The target is Cupin, from Actinomycetes.

Target sequence: MTDHPAVTQVDALAAELLAEAGTHHSRRASRTLVTGTSQRATLIALSEGAELAEHDSPPAATLFVVTGTVRLHTHDDGAILAAGQLTSVPSERHGLIALTDAAVLLTVALR

Starting minibinder sequence: MSREEFLKMLQELINVLKGSGSEEPRKIIKELEIAKEKAEEYSEEEREEIVDIFFDLVFKNIF

Predicted structure:
């Protein structure tokens, strides 16, 4: 995979990935935008109703909503995030569900 | 999904985990590579299911 340009137009790419997600049975698509030994940034598109499954111990991460609305939920709680909002990803078990067609940027710190 | 699309989607999932120093992500990458090698052996419906399974598995180990 070739390196992307120095600048990524994330809103345009989000629209492109949402179109791709709509053609897949899983209704999800992703594109890793930044790779390196210390960090990673992945753009994830989810059609309305699509989910990312819960997991136990995420790395240090932030989630930024590029477009649409998602719910970041734990067992007993959840936060709704809309375009332009950012949160740190909780260390406890959590999942993500798209409340509309949505695209989010997940940034992960690698050890 | 077509063989071509399947290969593309599995490679993007590999890219999510690539560079990790942990054994679990390395193991998942090996499984993804094996699935890519067998792409022609799956039906279009099986490819969809395999992609769903790996999407969850990959993001379970990053998110």
């Amino acid at each position: 995979m070739t390196d992307h340009p120095a600048v990524t137009q994330v809103d345009a790419l989000a629209a492109e990935l949402l179109a791709e997600a709509g053609t897949h049975h899983s209704r999800r698509a992703s594109r890793t935008l930044v790779t390196g030994t210390s960090q990673r940034a992945t753009l994830i598109a989810l059609s309305e109703g699509a989910e990312l499954a819960e997991h136990d111990s995420p790395p240090a991460a932030t989630l930024f909503v590029v477009t649409g609305t998602v719910r970041l939920h734990t067992h007993d709680d959840g936060a709704i995030l809309a375009a332009g909002q950012l949160t740190s990803v909780p260390s406890e078990r959590h999942g993500l569900i798209a409340l509309t067609d949505a695209a989010v940027l997940l940034t992960v710190a690698l050890r | 999904m077509s063989r071509e699309e399947f290969l593309k989607m599995l490679q993007e999932l590999i890219n999510v985990l690539k560079g990790s120093g942990s054994e679990e992500p390395r193991k998942i990458i090996k499984e993804l590579e094996i699935a890519k090698e067998k792409a022609e052996e799956y039906s279009e419906e099986e490819r969809e299911e395999i992609v769903d399974i790996f999407f969850d598995l990959v993001f379970k180990n990053i998110f």

Every structure and effect described here comes from a computed prediction of the interface, and none has been measured.

## Step 1: V16L

Is V16L expected to enhance or reduce affinity? It is expected to reduce it. The mutation enlarges a side chain in the binder's first helix. Neither version docks convincingly, so contacts cannot explain the difference, and the starting design remains the current lead.

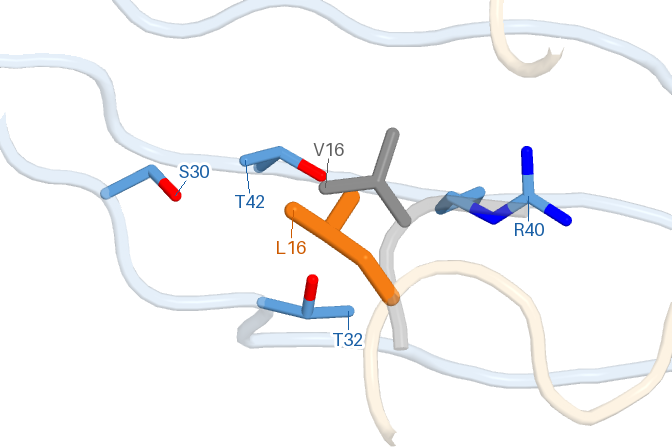
V16L, with the old side chain in gray, the new one in orange, and target Ser30, Thr32, Arg40 and Thr42 in blue. In every panel, a dashed line is a polar contact in that particular model; only those that persist from model to model count as bonds in the text.

## Step 2: V16A+S20F

Up, down or flat: where does V16A+S20F send predicted binding? Up. The binder now settles into a defined position, with Ala16 making backbone hydrogen bonds to target Thr32 and Arg40, and Phe20, in a loop, resting against target Val108 and Leu110. Alanine may let the helix come closer while the ring covers a hydrophobic patch, though their contributions cannot be separated. Both are carried forward.

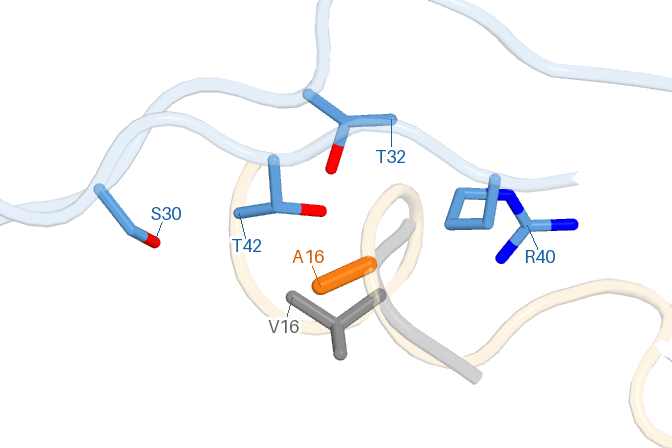
V16A beside target Ser30, Thr32, Arg40 and Thr42.

## Step 3: G21P

Would you expect G21P to loosen the binder's hold? No, the modelled hold tightens. Binder Gly21 has no consistent partner, and proline only grazes target Leu110. Since proline restricts the backbone, it may help by steadying the loop that carries Phe20. It joins the current lead.

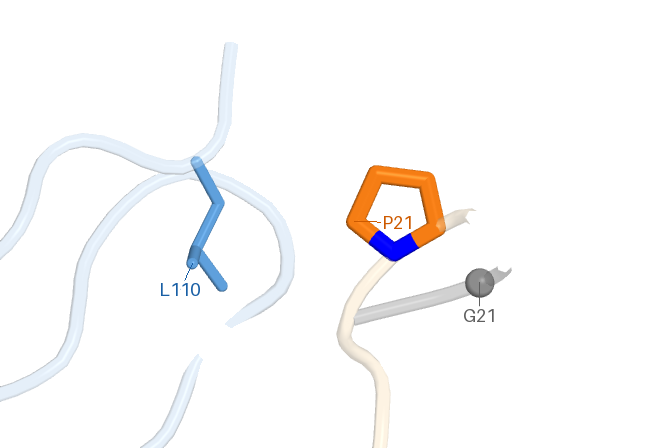
G21P beside target Leu110.

## Step 4: F59Y+F63S

Would F59Y+F63S hurt how the binder sticks? Yes, it is predicted to hurt badly. In the current lead, Phe59 of the third helix lies against target Ser30, Thr42, Ile44 and Leu52, while the terminal Phe63 nestles among target residues including Leu52, Val89, Leu96 and Leu106. The variant has no reliable placement. Adding a hydroxyl to one ring and removing the other ring probably suits these largely oily surroundings poorly, and both phenylalanines stay.

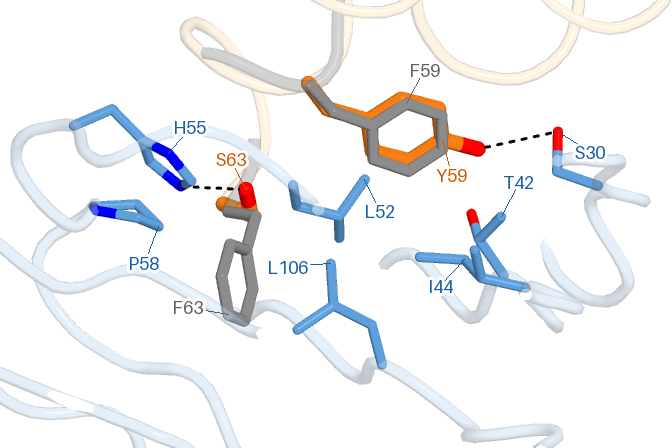
F59Y+F63S among target residues including Thr42, Ile44, Leu52 and Leu106.

## Step 5: E48S+F55V

True or false: with E48S+F55V, predicted binding falls below that of the current lead. True, and far below. On the binder's third helix, Glu48 hydrogen-bonds to the backbone of target His25, and Phe55 covers target Arg28, Ala29, Ser30, Ile44 and Leu52. The shorter replacements presumably cannot reach as far, and the binder no longer docks clearly. Either mutation could be responsible.

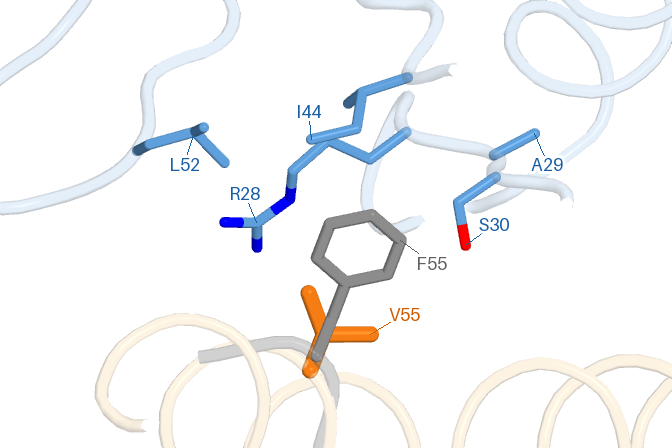
F55V beside target Arg28, Ala29, Ser30, Ile44 and Leu52.

## Step 6: E48R+I62V

Assume E48R+I62V is introduced. Is binding predicted to drop? Yes, steeply. Arginine reverses the charge next to target His25, and valine trims binder Ile62, which leans on target Leu106. No dependable docking remains, so we cannot tell which change matters more.

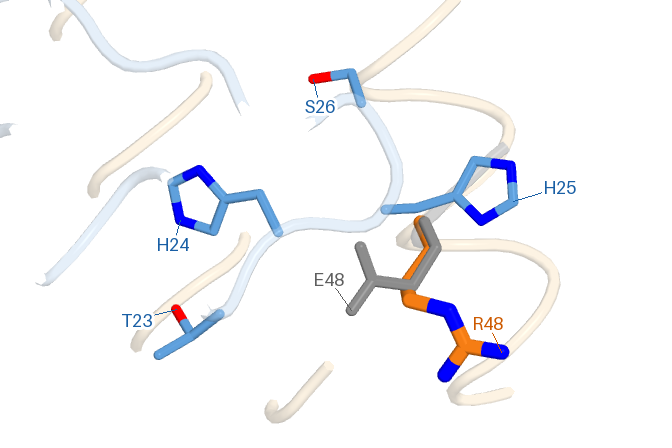
E48R beside target Thr23, His24, His25 and Ser26.

## Step 7: M9V

Should we expect M9V to enhance affinity or reduce it? The prediction is that it enhances it. Met9, in the binder's first helix, presses against target His24, whereas valine only brushes His24 and Glu20. Binder Glu5 gains a hydrogen bond to that histidine, although it also nears the like charge of target Glu20. The shorter side chain may make room for this arrangement, and Val9 is kept.

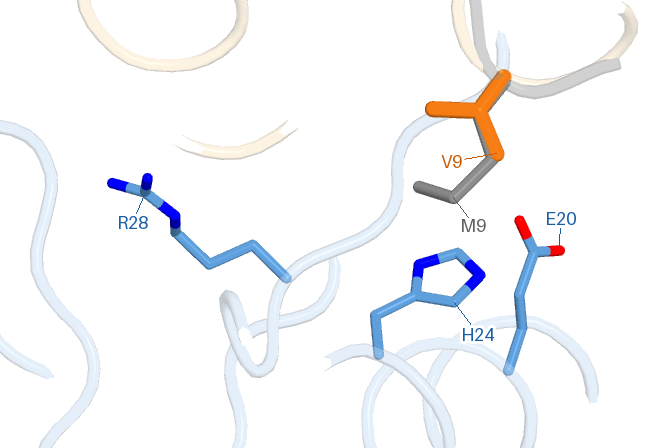
M9V beside target Glu20, His24 and Arg28.

## Step 8: E12A+L17F

Does computed binding go up, go down or stay flat with E12A+L17F? Down, by a lot. Binder Glu12 forms a salt bridge with target Arg31 and a hydrogen bond to the backbone of target Thr32, neither of which a methyl side chain can supply. Binder Leu17 only skims target Arg40. The variant finds no settled position, perhaps through lost polar contacts, perhaps through crowding by the new ring.

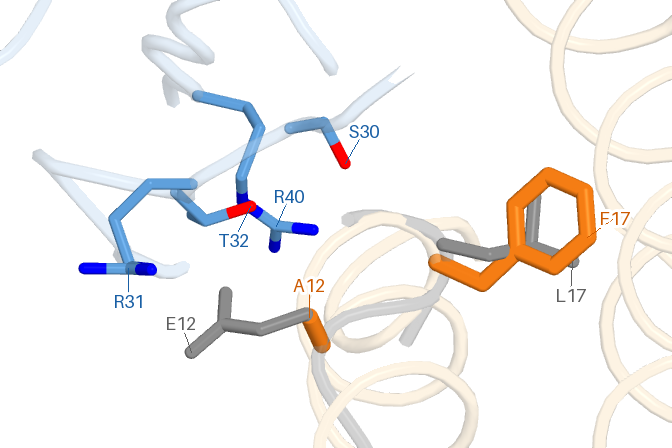
E12A+L17F laid onto the earlier design's pose, with target Ser30, Arg31, Thr32 and Arg40.

## Step 9: F20Y+D56N

Would you expect F20Y+D56N to loosen the grip? Yes, it loosens in the model. Binder Phe20 touches target Arg40, Val108 and Leu110, but the more polar tyrosine retains only Leu110. The salt bridge from binder Asp56 to target Arg28 becomes a hydrogen bond, and binder Ile62 leaves target Leu106. Both poorer packing and the missing charge could contribute.

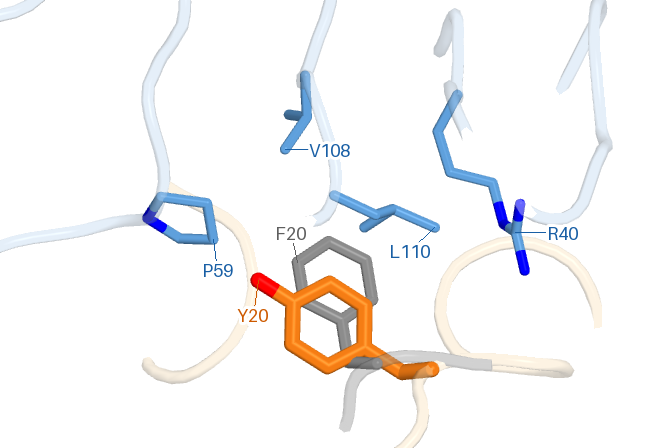
F20Y beside target Arg40, Pro59, Val108 and Leu110.

## Step 10: E33K+V51Y

Would E33K+V51Y hurt how the binder sticks? No, it is predicted to help. Position 33, in the binder's second helix, makes no lasting target contact with either residue. Binder Val51 hardly reaches target Ser26, whereas tyrosine lies against target His24 and hydrogen-bonds to the backbone of target Arg28.

That makes Tyr51 the likelier contributor, although it is not tested alone. Both mutations enter the current lead, even though binder Glu12 loses its bond to target Thr32 and binder Phe55 parts from target Ile44.

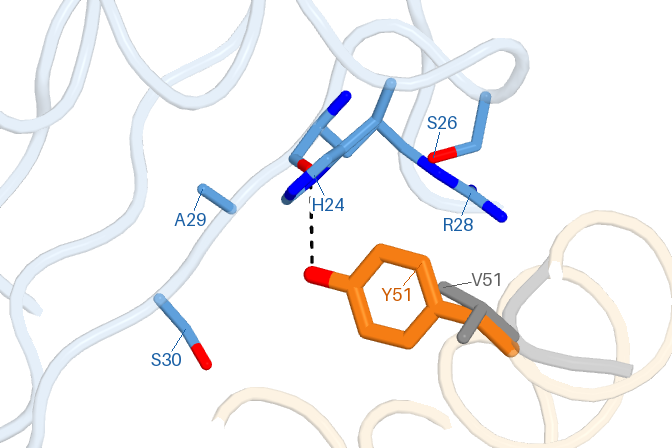
V51Y beside target His24, Ser26, Arg28, Ala29 and Ser30.

## Step 11: D56W

True or false: D56W leaves the binder with weaker predicted binding than the current lead. True, much weaker. The binder trades its Asp56 salt bridge with target Arg28 for tryptophan packing against target Ala53, and the return of the bond from Glu12 to target Thr32 does not compensate. This single mutation suggests that a compact acid matters here, in line with step 9.

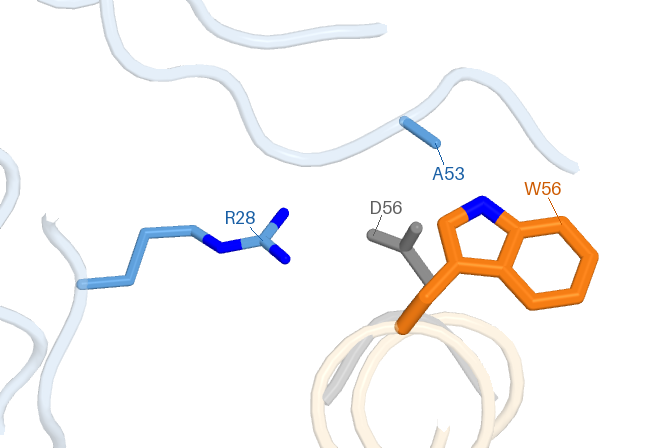
D56W beside target Arg28 and Ala53.

## Step 12: K18W+E48V

Suppose we introduce K18W+E48V. Is binding predicted to drop? Yes, sharply. Binder loop position 18 keeps its backbone hydrogen bond to target Arg40. Binder Val48 still touches target His25 but cannot make glutamate's hydrogen bond. Nearby, binder Asp52 exchanges its salt bridge and backbone bond with target Arg28 for a bond to target Ser26, and binder Phe55 leaves target Ser30. This hints at a shifted third helix.

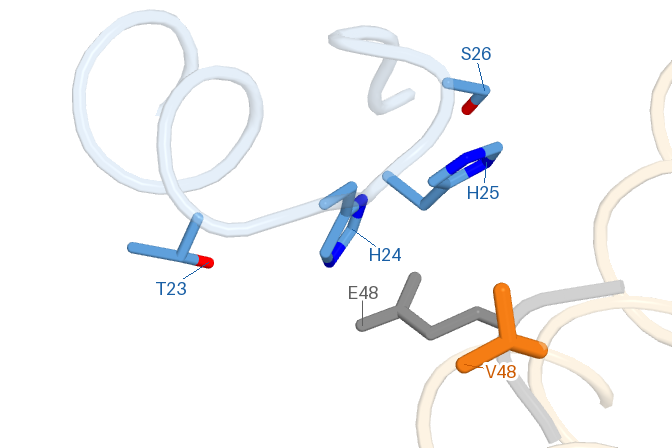
E48V beside target Thr23, His24, His25 and Ser26.

## Step 13: V9K

Is V9K expected to be affinity-enhancing or affinity-reducing? Reducing is the prediction. Lysine improves on valine's light touch with a salt bridge to target Glu20 and packing against target His24, and binder Glu48 gains a bond to that histidine. However, binder Tyr51 moves from target His24 to Ser26, and binder Phe55 loses target Ser30. A long side chain here may disturb its neighbours by more than a salt bridge repays.

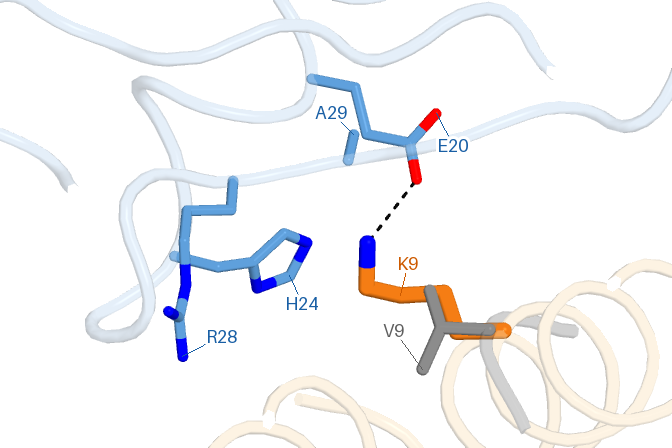
V9K beside target Glu20, His24, Arg28 and Ala29.

## Step 14: V9E+A16L

Up, down or flat: what does V9E+A16L do to modelled binding? Far down. Binder Glu9 brings negative charge close to target Glu20. Binder Leu16 reaches target Thr42 but gives up alanine's backbone bond to target Thr32. The binder also loses the Glu12 salt bridge to target Arg31 and the Lys60 backbone bond to target His55. Repulsion and bulk are both plausible causes.

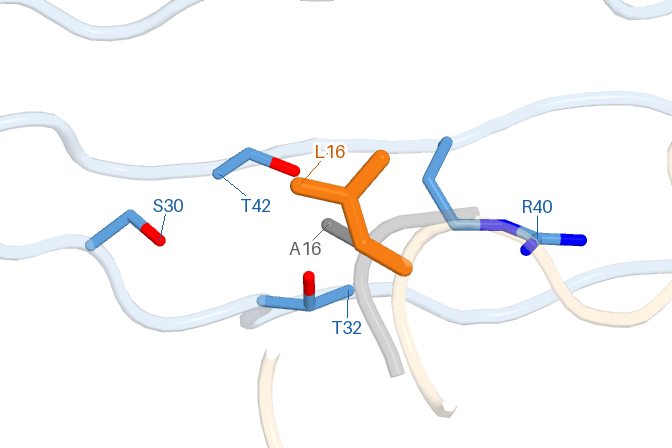
A16L beside target Ser30, Thr32, Arg40 and Thr42.

## Step 15: A16I+D56N

Would you expect A16I+D56N to loosen the hold? Yes, the predicted hold is much looser. Like leucine, binder Ile16 gains target Thr42 and loses Thr32, while binder Asn56 again forfeits the salt bridge to target Arg28. The binder's Phe20, Asp52 and Phe55 also shed contacts. Neither mutation is isolated, but every result at position 16 is consistent with a tight space.

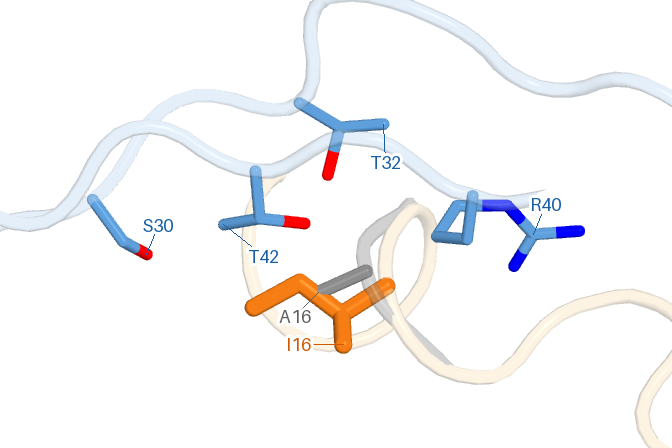
A16I beside target Ser30, Thr32, Arg40 and Thr42.

## Step 16: E5K+Y51Q

Would E5K+Y51Q hurt binding? Yes, it is predicted to. Binder Lys5 removes the like-charge pairing with target Glu20, but touches target His24 without glutamate's hydrogen bond. Binder Gln51 bonds to target Ser26 in place of tyrosine's contacts with His24 and Arg28. These losses seem to outweigh new contacts elsewhere with target Thr32 and His55.

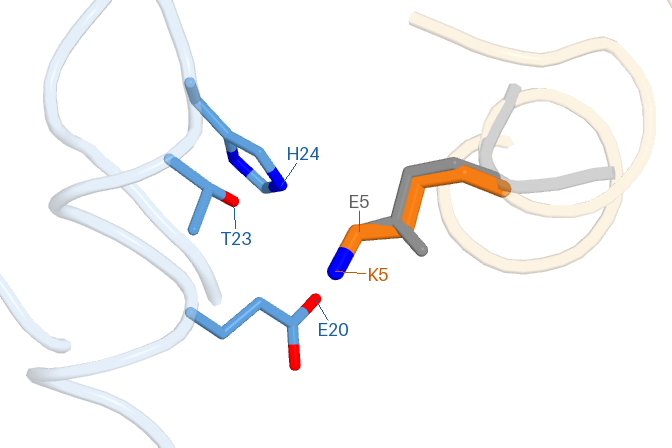
E5K beside target Glu20, Thr23 and His24.

## Step 17: E48A

Assume E48A is introduced. Is binding predicted to drop? Yes, it is. Alanine loses the hydrogen bond to the backbone of target His25 and most of the packing there. Binder Tyr51 loses its bond to target Arg28, and binder Asp52 swaps its salt bridge with that arginine for bonds to target His25 and Ser26. Glu48 may therefore keep the binder's third helix aligned, which fits the setbacks in variants carrying serine, arginine or valine there.

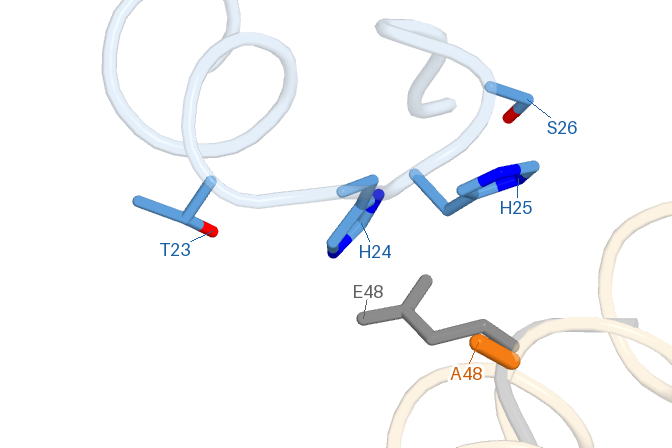
E48A beside target Thr23, His24, His25 and Ser26.

## What this target wants

The best design is the current lead from step 10, carrying M9V+V16A+S20F+G21P+E33K+V51Y. It is predicted to bind far better than the start, with a confidently modelled interface.

Final sequence: MSREEFLKVLQELINALKGFPSEEPRKIIKELKIAKEKAEEYSEEEREEIYDIFFDLVFKNIF

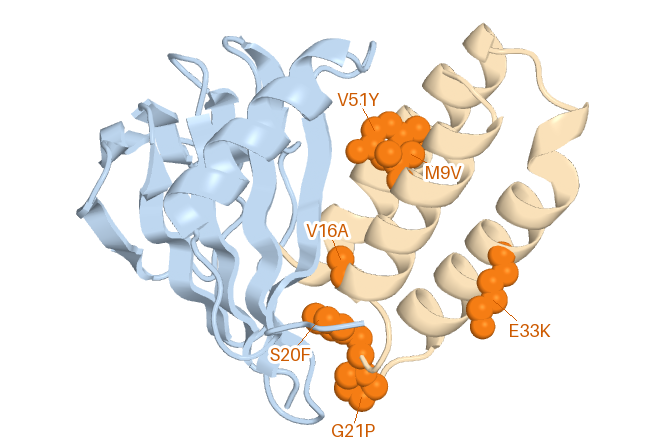
The final complex, with the target in pale blue, the binder in pale orange, and side chains that differ from the start as orange spheres.

The predictions favor a binder with an aromatic face along its third helix and tail: Tyr51 against target His24, Phe55 and Phe59 over target Ser30 and Leu52, and Phe63 in a leucine-rich pocket, with Ile62 alongside. In the binder's loop, they favor Phe20 over target Val108 and Leu110, followed by proline.

They also favor acids on the binder, with Glu12 facing target Arg31, Glu48 at the backbone of target His25, and Asp52 and Asp56 around target Arg28. Binder positions 9 and 16 fare best when compact, as valine and alanine.

The changes to avoid, by these predictions, are adding bulk at those compact positions, removing those acids, and shrinking the phenylalanines or making them polar, though much of that evidence comes from paired mutations. Even a new salt bridge can lower predicted affinity when neighbouring contacts are lost.